Sequence changes in an antibody Fv against a DUF3572 domain-containing protein

Target, a DUF3572 domain-containing protein from Kiloniellaceae: MISEKEQAEQLAASALSWIAQDPDRLGRFLAICGVGPAEIRERVGDPAFMGGILDFLLAHEPDLIEFAEWAGVEPSFPMQIRPALPGGEDYHYS

Starting Fv, numbered sequentially along each chain: VH: EVQLVQSGAELKKPGESLKISCKASGYDLFYSTVVWVRQMPGEGLEWMGSIHFIKSDTRYSLSFEGRVTFSVDKSTTTAYLQWSSLKVSDSAIYYCARLKKLSRREIYYDPWGQGTLVTVSS VL: DIVMTQSPSSLSASVGDRVTITCRASQSISNTVNWYQQKPGKAPKVLIYAADKLASGIPSRFSGSGSGSHFTLTISSLQPEDFATYYCQEIDSNGVATFGQGTKVEIK

This is the structural model for those sequences.
């Protein structure tokens, strides 16, 4: 029904909602991405930024697992869908 | 102190359009899903549907699909409920609420807006 | 679709009484059942979430229990401010919800 790109964007948006609920998690995300809270609002339309949100999850397995449980998705799904967004060409099946 | 502030009461005639609003005071709905709930006079609570600000993804109850439209304005962080053509049977109180999700199983509505009374009469 | 049926539809009680309200789902569901209190002219307020967890700021006289298709809200010692209408709610992981029809608790 929806494209893989659209699925990846929706997953990234869900991830951002999850990140924003916990101040420590949000602080780590902002620090790693080098952005302020106001910049998130303008960047959520950018597929490259949305890919960056998935990269944040993929870089830290405990966050990935916790998010996957919270969202009700398989822990492998963020890596599987990551290539649908810019910058995801380096991820491989394992 | 955090609450959702809804637009004021409306008195309308059948066939007119209407758009009512829901906006947070004291926090940012931008990361949230907003739900809409109807309460008919003297009746219980009825889930109408929801909209997520970032995804703009909507879910409608079967009873309300095609009858109402949910939308958001990301720049003002405001959620909207809209009718293109009101009926007398649309007379009710309409609440917005934030979907709070702590985990997969810890999901509830908090906070709620104060409600918008919509009266449709000929 | 899941139908949530509350009982009783109304009850009369005195201050100090133990009050029990039940909510039956039309099929077995997970423990994502919430309880809300609504006073006349006011928005609902969450009391209990996830069947048995007390919401922030809610007095400990309120408790929830149940699993499967049967869920219960209990007020251990009714207070004057507890006269209100109570709603159960089933909700899924996406926030799709069904409310019970409500139980009005009145002063005797």
């Amino acid at each position: 029904m929806i494209s893989e790109k659209e699925q990846a964007e929706q997953l990234a948006a869900s991830a951002l909602s999850w990140i924003a609920q916990d101040p420590d998690r949000l602080g780590r995300f902002l620090a790693i991405c080098g952005v302020g809270p106001a910049e998130i609002r303008e960047r959520v339309g950018d597929p490259a930024f949305m890919g960056g949100i998935l990269d944040f999850l993929l870089a830290h397995e405990p966050d990935l697992i916790e998010f996957a449980e919270w969202a009700g998705v398989e822990p492998s799904f963020p890596m599987q869908i990551r290539p649908a967004l810019p910058g995801g060409e380096d991820y491989h099946y394992s | 102190e955090v609450q959702l502030v809804q637009s004021g009461a409306e008195l309308k005639k059948p066939g007119e359009s209407l758009k009512i609003s829901c906006k947070a005071s004291g926090y940012d709905l931008f990361y949230s899903t907003v739900v809409w709930v109807r309460q008919m006079p003297g009746e219980g609570l009825e889930w109408m549907g929801s909209i997520h600000f970032i995804k703009s993804d909507t879910r409608y109850s079967l009873s309300f699909e095609g009858r109402v439209t949910f939308s958001v304005d990301k720049s003002t962080t405001t959620a909207y409920l809209q009718w293109s053509s009101l009926k007398v049977s649309d007379s009710a109180i309409y609440y917005c609420a934030r979907l709070k999700k702590l985990s997969r199983r810890e999901i509830y509505y908090d906070p709620w807006g104060q409600g918008t009374l919509v009266t449709v009469s000929s | 679709d899941i139908v949530m049926t509350q009982s009783p539809s109304s009850l009369s009680a005195s201050v100090g009484d133990r009050v029990t309200i039940t909510c039956r789902a039309s099929q077995s569901i997970s423990n994502t059942v919430n309880w809300y209190q609504q006073k006349p002219g006011k928005a609902p307020k969450v009391l209990i979430y996830a069947a048995d967890k007390l919401a922030s700021g809610i007095p400990s006289r309120f408790s929830g229990s149940g699993s499967g298709s049967h869920f219960t809200l209990t007020i251990s010692s009714l207070q004057p401010e507890d006269f209100a209408t109570y709603y159960c709610q089933e909700i899924d992981s996406n926030g799709v919800a069904t409310f019970g029809q409500g139980t009005k608790v009145e002063i005797k």

All structures and effects on binding are computed predictions, and none has been tested experimentally.

1. The heavy-chain F30->W/L102->I mutant is predicted to bind far less strongly than the starting design, which remains the incumbent. Heavy-chain F30, in CDR-H1, lies against target R41 and V44, whereas heavy-chain L102, in CDR-H3, only grazes target W70. The mutant cannot be placed reliably on the target. The larger indole may fit poorly where the phenyl ring sat, but the two changes cannot be separated here.

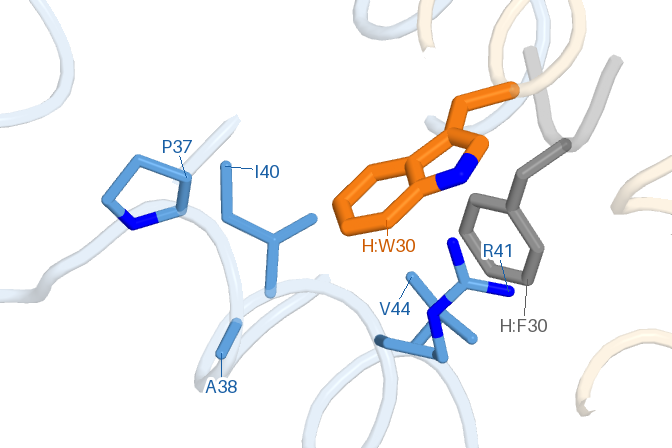
Heavy-chain F30->W overlaid on the incumbent's pose, with the old side chain in gray, the new one in orange and target residues, including I40, R41 and V44, in blue. The close-ups each come from a single predicted structure, whose polar contacts are dashed; the discussion ignores those that don't recur across predictions.

2. The heavy-chain I54->L mutant is predicted to bind less avidly than the incumbent. The original isoleucine, in CDR-H2, rests on a nonpolar helical patch formed by target A13, L16 and V44. No dependable pose emerges with leucine. Because the change preserves size and hydrophobicity, the result suggests that this patch is sensitive to where the side chain branches.

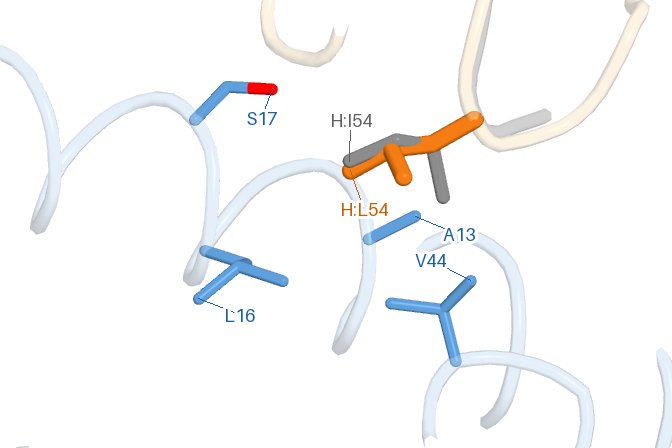
Heavy-chain I54->L overlaid on the incumbent's pose, with target A13, L16, S17 and V44.

3. The sequence containing heavy-chain K55->L/L102->F is predicted to bind more loosely than the incumbent. Heavy-chain K55, in CDR-H2, lies along target Q10 and A13. The pair of changes removes its charge and puts an aromatic ring at the CDR-H3 position bordering target W70. The new contacts are uncertain, and neither change can be blamed individually.

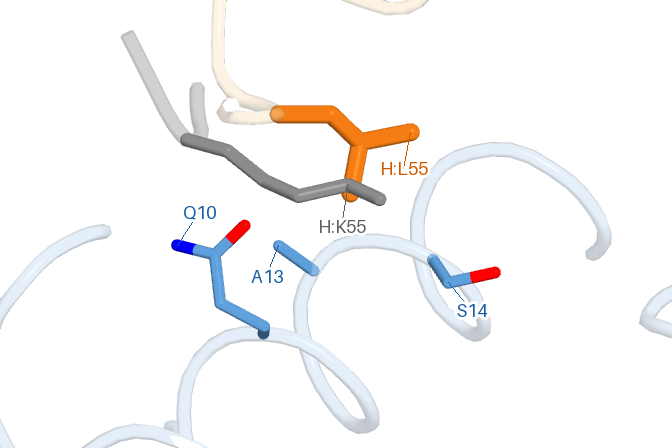
Heavy-chain K55->L with target Q10, A13 and S14.

4. Here heavy-chain Y31->M is examined, and predicted binding is greatly diminished. This CDR-H1 tyrosine sits against target L16, A20 and I40, while its backbone forms a hydrogen bond with target S17. The mutant has no well-defined binding mode. Methionine suits nonpolar surroundings, but its narrow, flexible chain may be a poor substitute for a broad, rigid ring.

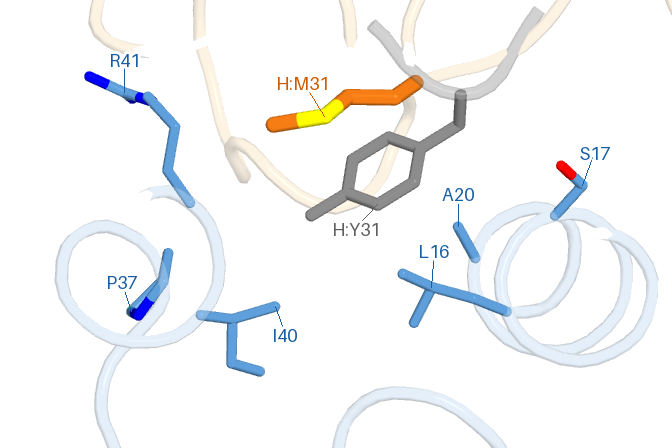
Heavy-chain Y31->M with target residues including L16, S17, A20 and I40.

5. With heavy-chain Y31->H, modelled binding weakens sharply. Histidine retains a flat ring, but one that is smaller and more polar than that of tyrosine. It may cover target L16, A20 and I40 less well, although the mutant's placement is too uncertain to show this. Aromatic character alone appears insufficient at this position.

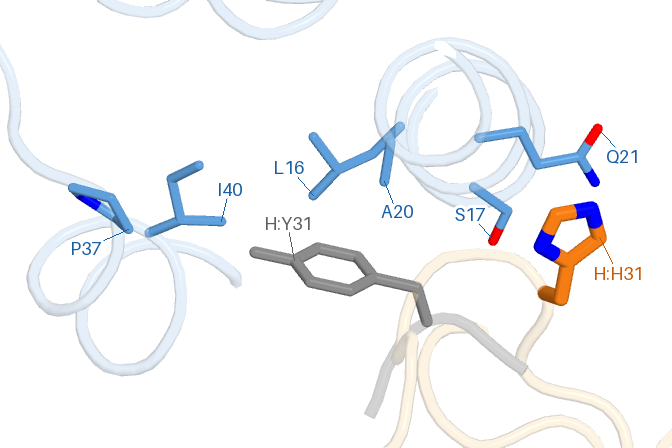
Heavy-chain Y31->H superposed on the incumbent's pose, near target L16, S17, A20 and I40.

6. For heavy-chain R104->K, predicted affinity is severely compromised. The CDR-H3 arginine leans on G72, in a target loop, and the lysine mutant yields no trustworthy pose. Both residues are positively charged, so the reach or flat guanidinium group of arginine may matter against the glycine backbone. That contact alone does not readily explain the size of the loss.

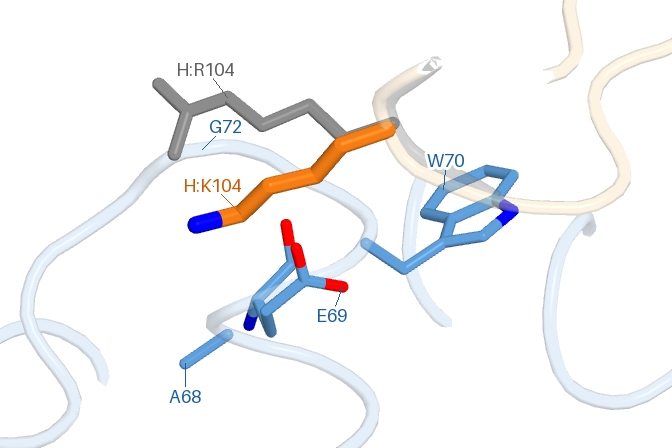
Heavy-chain R104->K superposed on the incumbent's pose, near target E69, W70 and G72.

7. The heavy-chain F30->N/L102->P mutant is computed to bind much less strongly than the incumbent. A short polar amide replaces the ring that meets target R41 and V44, and proline restricts the CDR-H3 backbone beside target W70. Lost packing, an altered loop or both could be responsible, and there is no reliable model of the complex to help distinguish them.

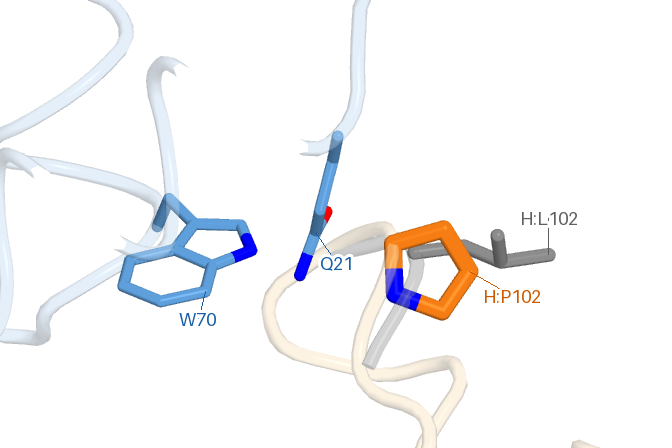
Heavy-chain L102->P laid onto the incumbent's pose, with target Q21 and W70.

8. The heavy-chain Y31->S/I54->V mutant is predicted to bind far less avidly than the incumbent. The two original side chains both touch target L16, and between them also cover target A13, A20, I40 and V44. Both replacements are smaller, which plausibly leaves this nonpolar surface underfilled. Their contacts cannot be assigned with confidence, and the share of each in the loss is unknown.

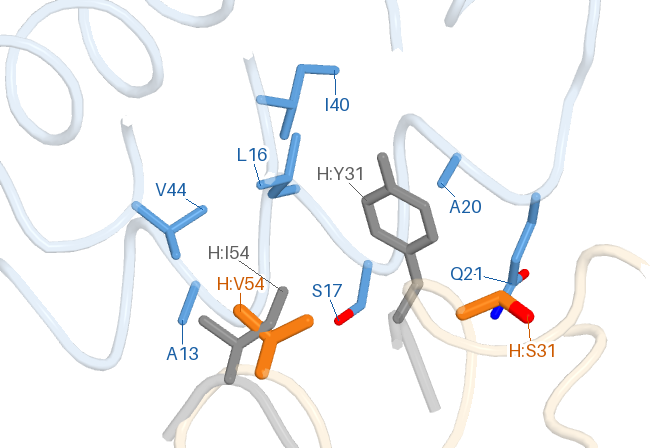
Heavy-chain Y31->S/I54->V laid onto the incumbent's pose, near target A13, L16, A20, I40 and V44.

9. The sequence containing heavy-chain Y31->L/K101->I is expected to bind much more loosely. In the incumbent, heavy-chain K101 of CDR-H3 lies against target W70 and hydrogen-bonds to that residue's backbone, while its own backbone bonds to target Q21 and W70. Isoleucine has no side-chain donor, and leucine lacks the ring that covers target L16, A20 and I40. Either loss could matter, but the mutant's pose is unresolved.

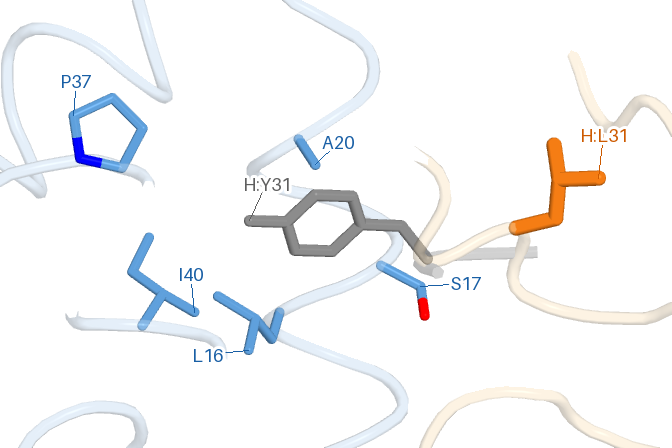
Heavy-chain Y31->L overlaid on the incumbent's pose, near target L16, S17, A20 and I40.

10. Here heavy-chain H52->F/D57->S is examined; predicted binding is enhanced, and the mutant becomes the incumbent. In CDR-H2, heavy-chain H52 hydrogen-bonds to target S17, whereas the phenylalanine packs against both target A13 and S17. Heavy-chain position 57 makes no persistent target contact as either aspartate or serine. A nonpolar ring lying over small helical residues is a plausible source of the gain, though removal of the negative charge may also contribute.

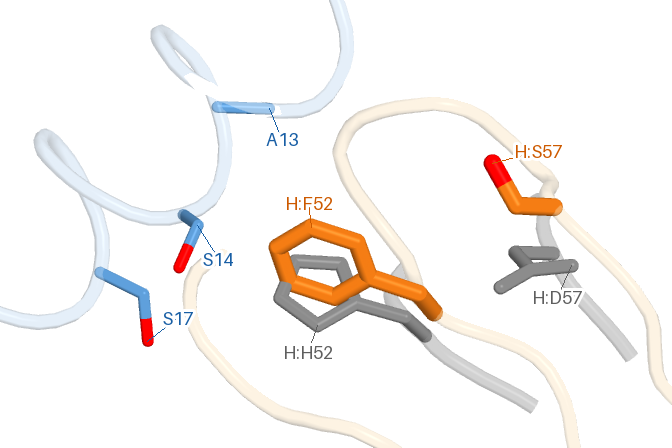
Heavy-chain H52->F/D57->S with target A13, S14 and S17.

11. With heavy-chain S32->Y, modelled binding improves, and the change is carried forward alongside H52->F/D57->S. The CDR-H1 serine has no lasting contact with the target, but tyrosine reaches far enough to rest against target Q21. The gain probably comes from this added surface, since an aromatic face can pack well along a glutamine side chain.

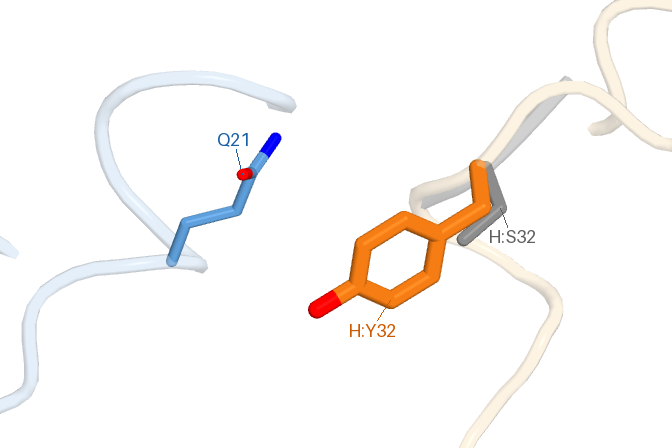
Heavy-chain S32->Y with target Q21.

12. The heavy-chain F30->W mutant is predicted to bind far less strongly than the new incumbent. Tryptophan meets target R41 and V44, as phenylalanine does, but the Fv shifts on the target. This suggests that the larger ring is accommodated only at a cost to the overall fit. Unlike mutant 1, this comparison isolates the change and shows it to be unfavorable by itself in the present background.

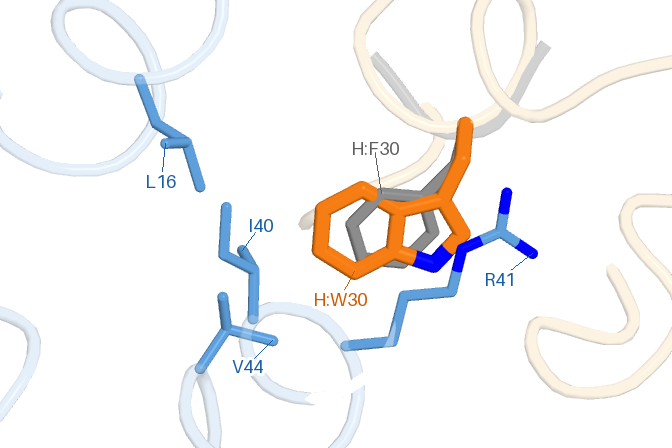
Heavy-chain F30->W with target L16, I40, R41 and V44.

13. The sequence containing heavy-chain K55->L is predicted to bind more tightly and becomes the incumbent. In the preceding incumbent, the lysine forms a salt bridge with target E9 and touches target A13. Leucine gives up the salt bridge and packs against target Q10 and A13. Nonpolar contact along this helix may be worth more than an ion pair that competes with water. The loss in mutant 3 may therefore reflect heavy-chain L102->F, although the backgrounds also differ.

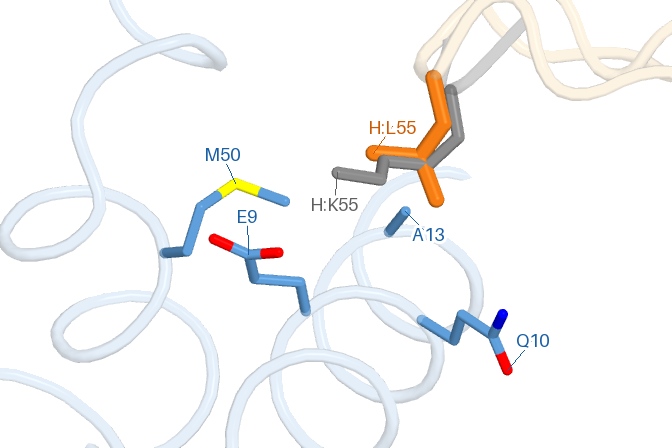
Heavy-chain K55->L with target E9, Q10, A13 and M50.

14. Here heavy-chain K101->S is examined, and computed binding is greatly diminished. Serine keeps the hydrogen bond from its own backbone to target W70 and makes another to that residue, but loses the lysine's packing and its bond to the target backbone. Elsewhere, heavy-chain I54 parts from target V44, and heavy-chain R104 from target G72. The long lysine side chain thus appears both to cover the tryptophan and to help seat the wider interface.

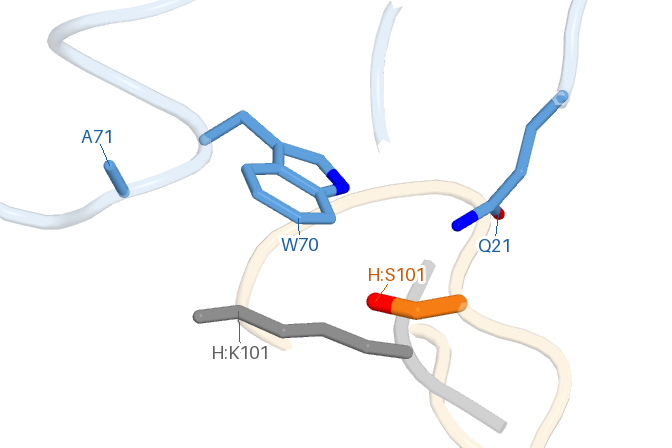
Heavy-chain K101->S with target Q21, W70 and A71.

15. The heavy-chain F52->L change sharply weakens predicted binding. In the incumbent, the phenyl ring spans target A13, S14 and S17, whereas leucine merely brushes target A13. Hydrophobicity alone seems not to suffice. Taken with mutant 10, the result suggests that this stretch of small target side chains is best covered by a group that is flat as well as nonpolar.

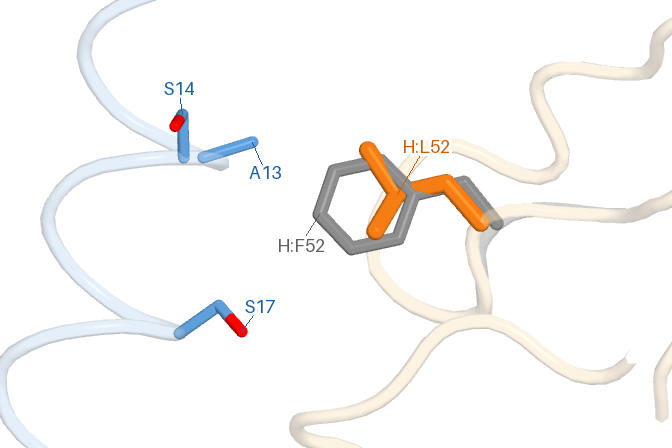
Heavy-chain F52->L with target A13, S14 and S17.

16. For heavy-chain Y31->K, predicted affinity is severely compromised. Lysine retains the backbone hydrogen bond to target S17, lies along target S17, A20 and Q21, and bonds to the backbone of target A20. It no longer touches target L16 or I40. The new polar contacts apparently cannot compensate for leaving these hydrophobic residues, in keeping with the other replacements of this tyrosine.

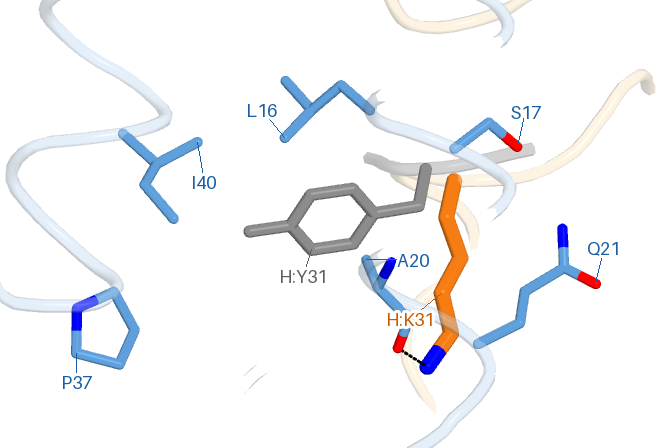
Heavy-chain Y31->K with target residues including L16, S17, A20, Q21 and I40.

17. With heavy-chain L102->T, predicted binding holds roughly steady, and the incumbent is retained. Leucine and threonine each make only glancing contact with target W70, which may explain why a smaller, more polar residue is tolerated. That tolerance need not extend to isoleucine, phenylalanine or proline, which appear here only together with other changes.

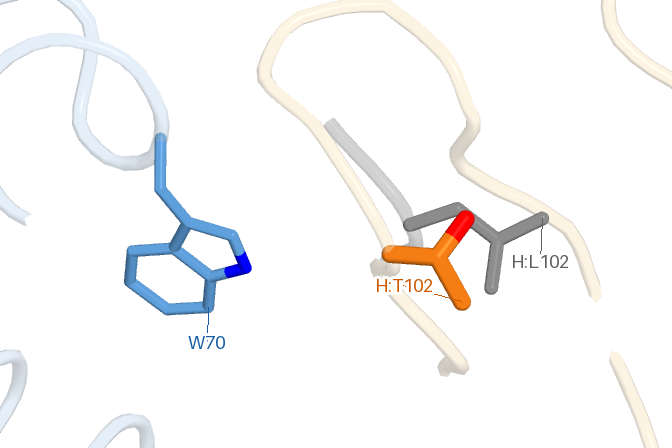
Heavy-chain L102->T with target W70.

The best design overall is mutant 13, which carries heavy-chain S32->Y/H52->F/K55->L/D57->S and is predicted to bind far more strongly than the starting Fv. Its sequence is: VH: EVQLVQSGAELKKPGESLKISCKASGYDLFYYTVVWVRQMPGEGLEWMGSIFFILSSTRYSLSFEGRVTFSVDKSTTTAYLQWSSLKVSDSAIYYCARLKKLSRREIYYDPWGQGTLVTVSS VL: DIVMTQSPSSLSASVGDRVTITCRASQSISNTVNWYQQKPGKAPKVLIYAADKLASGIPSRFSGSGSGSHFTLTISSLQPEDFATYYCQEIDSNGVATFGQGTKVEIK

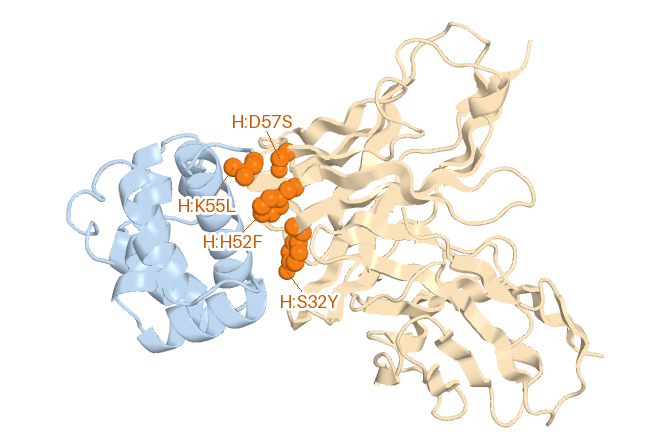
The final complex, with the target in pale blue, the Fv in pale orange and side chains that differ from the starting design as orange spheres.

The final interface is modelled with confidence and rests on the heavy-chain CDRs, without light-chain contacts. The predictions favor aromatic side chains over the target's helical surface: heavy-chain F30 on target R41 and V44, heavy-chain Y31 on target L16, A20 and I40, heavy-chain Y32 on target Q21, and heavy-chain F52 on target A13, S14 and S17. Beside these they favor branched aliphatic residues, with heavy-chain I54 on target A13, L16, S17 and V44, and heavy-chain L55 on target Q10 and A13. Long basic side chains, heavy-chain K101 and R104, are preferred against target W70 and G72, respectively. Heavy-chain D28 keeps a salt bridge with target R41, although no mutant tests its value.

The predictions disfavor enlarging heavy-chain F30 to tryptophan, replacing the six-membered rings of heavy-chain Y31 or F52, and shortening heavy-chain K101 to serine. Even the conservative heavy-chain changes I54->L and R104->K are predicted to be unfavorable, while the peripheral heavy-chain position 102 accepts threonine. Overall, the models favor closely matched aromatic and aliphatic packing, and argue against trading it for an extra hydrogen bond or salt bridge.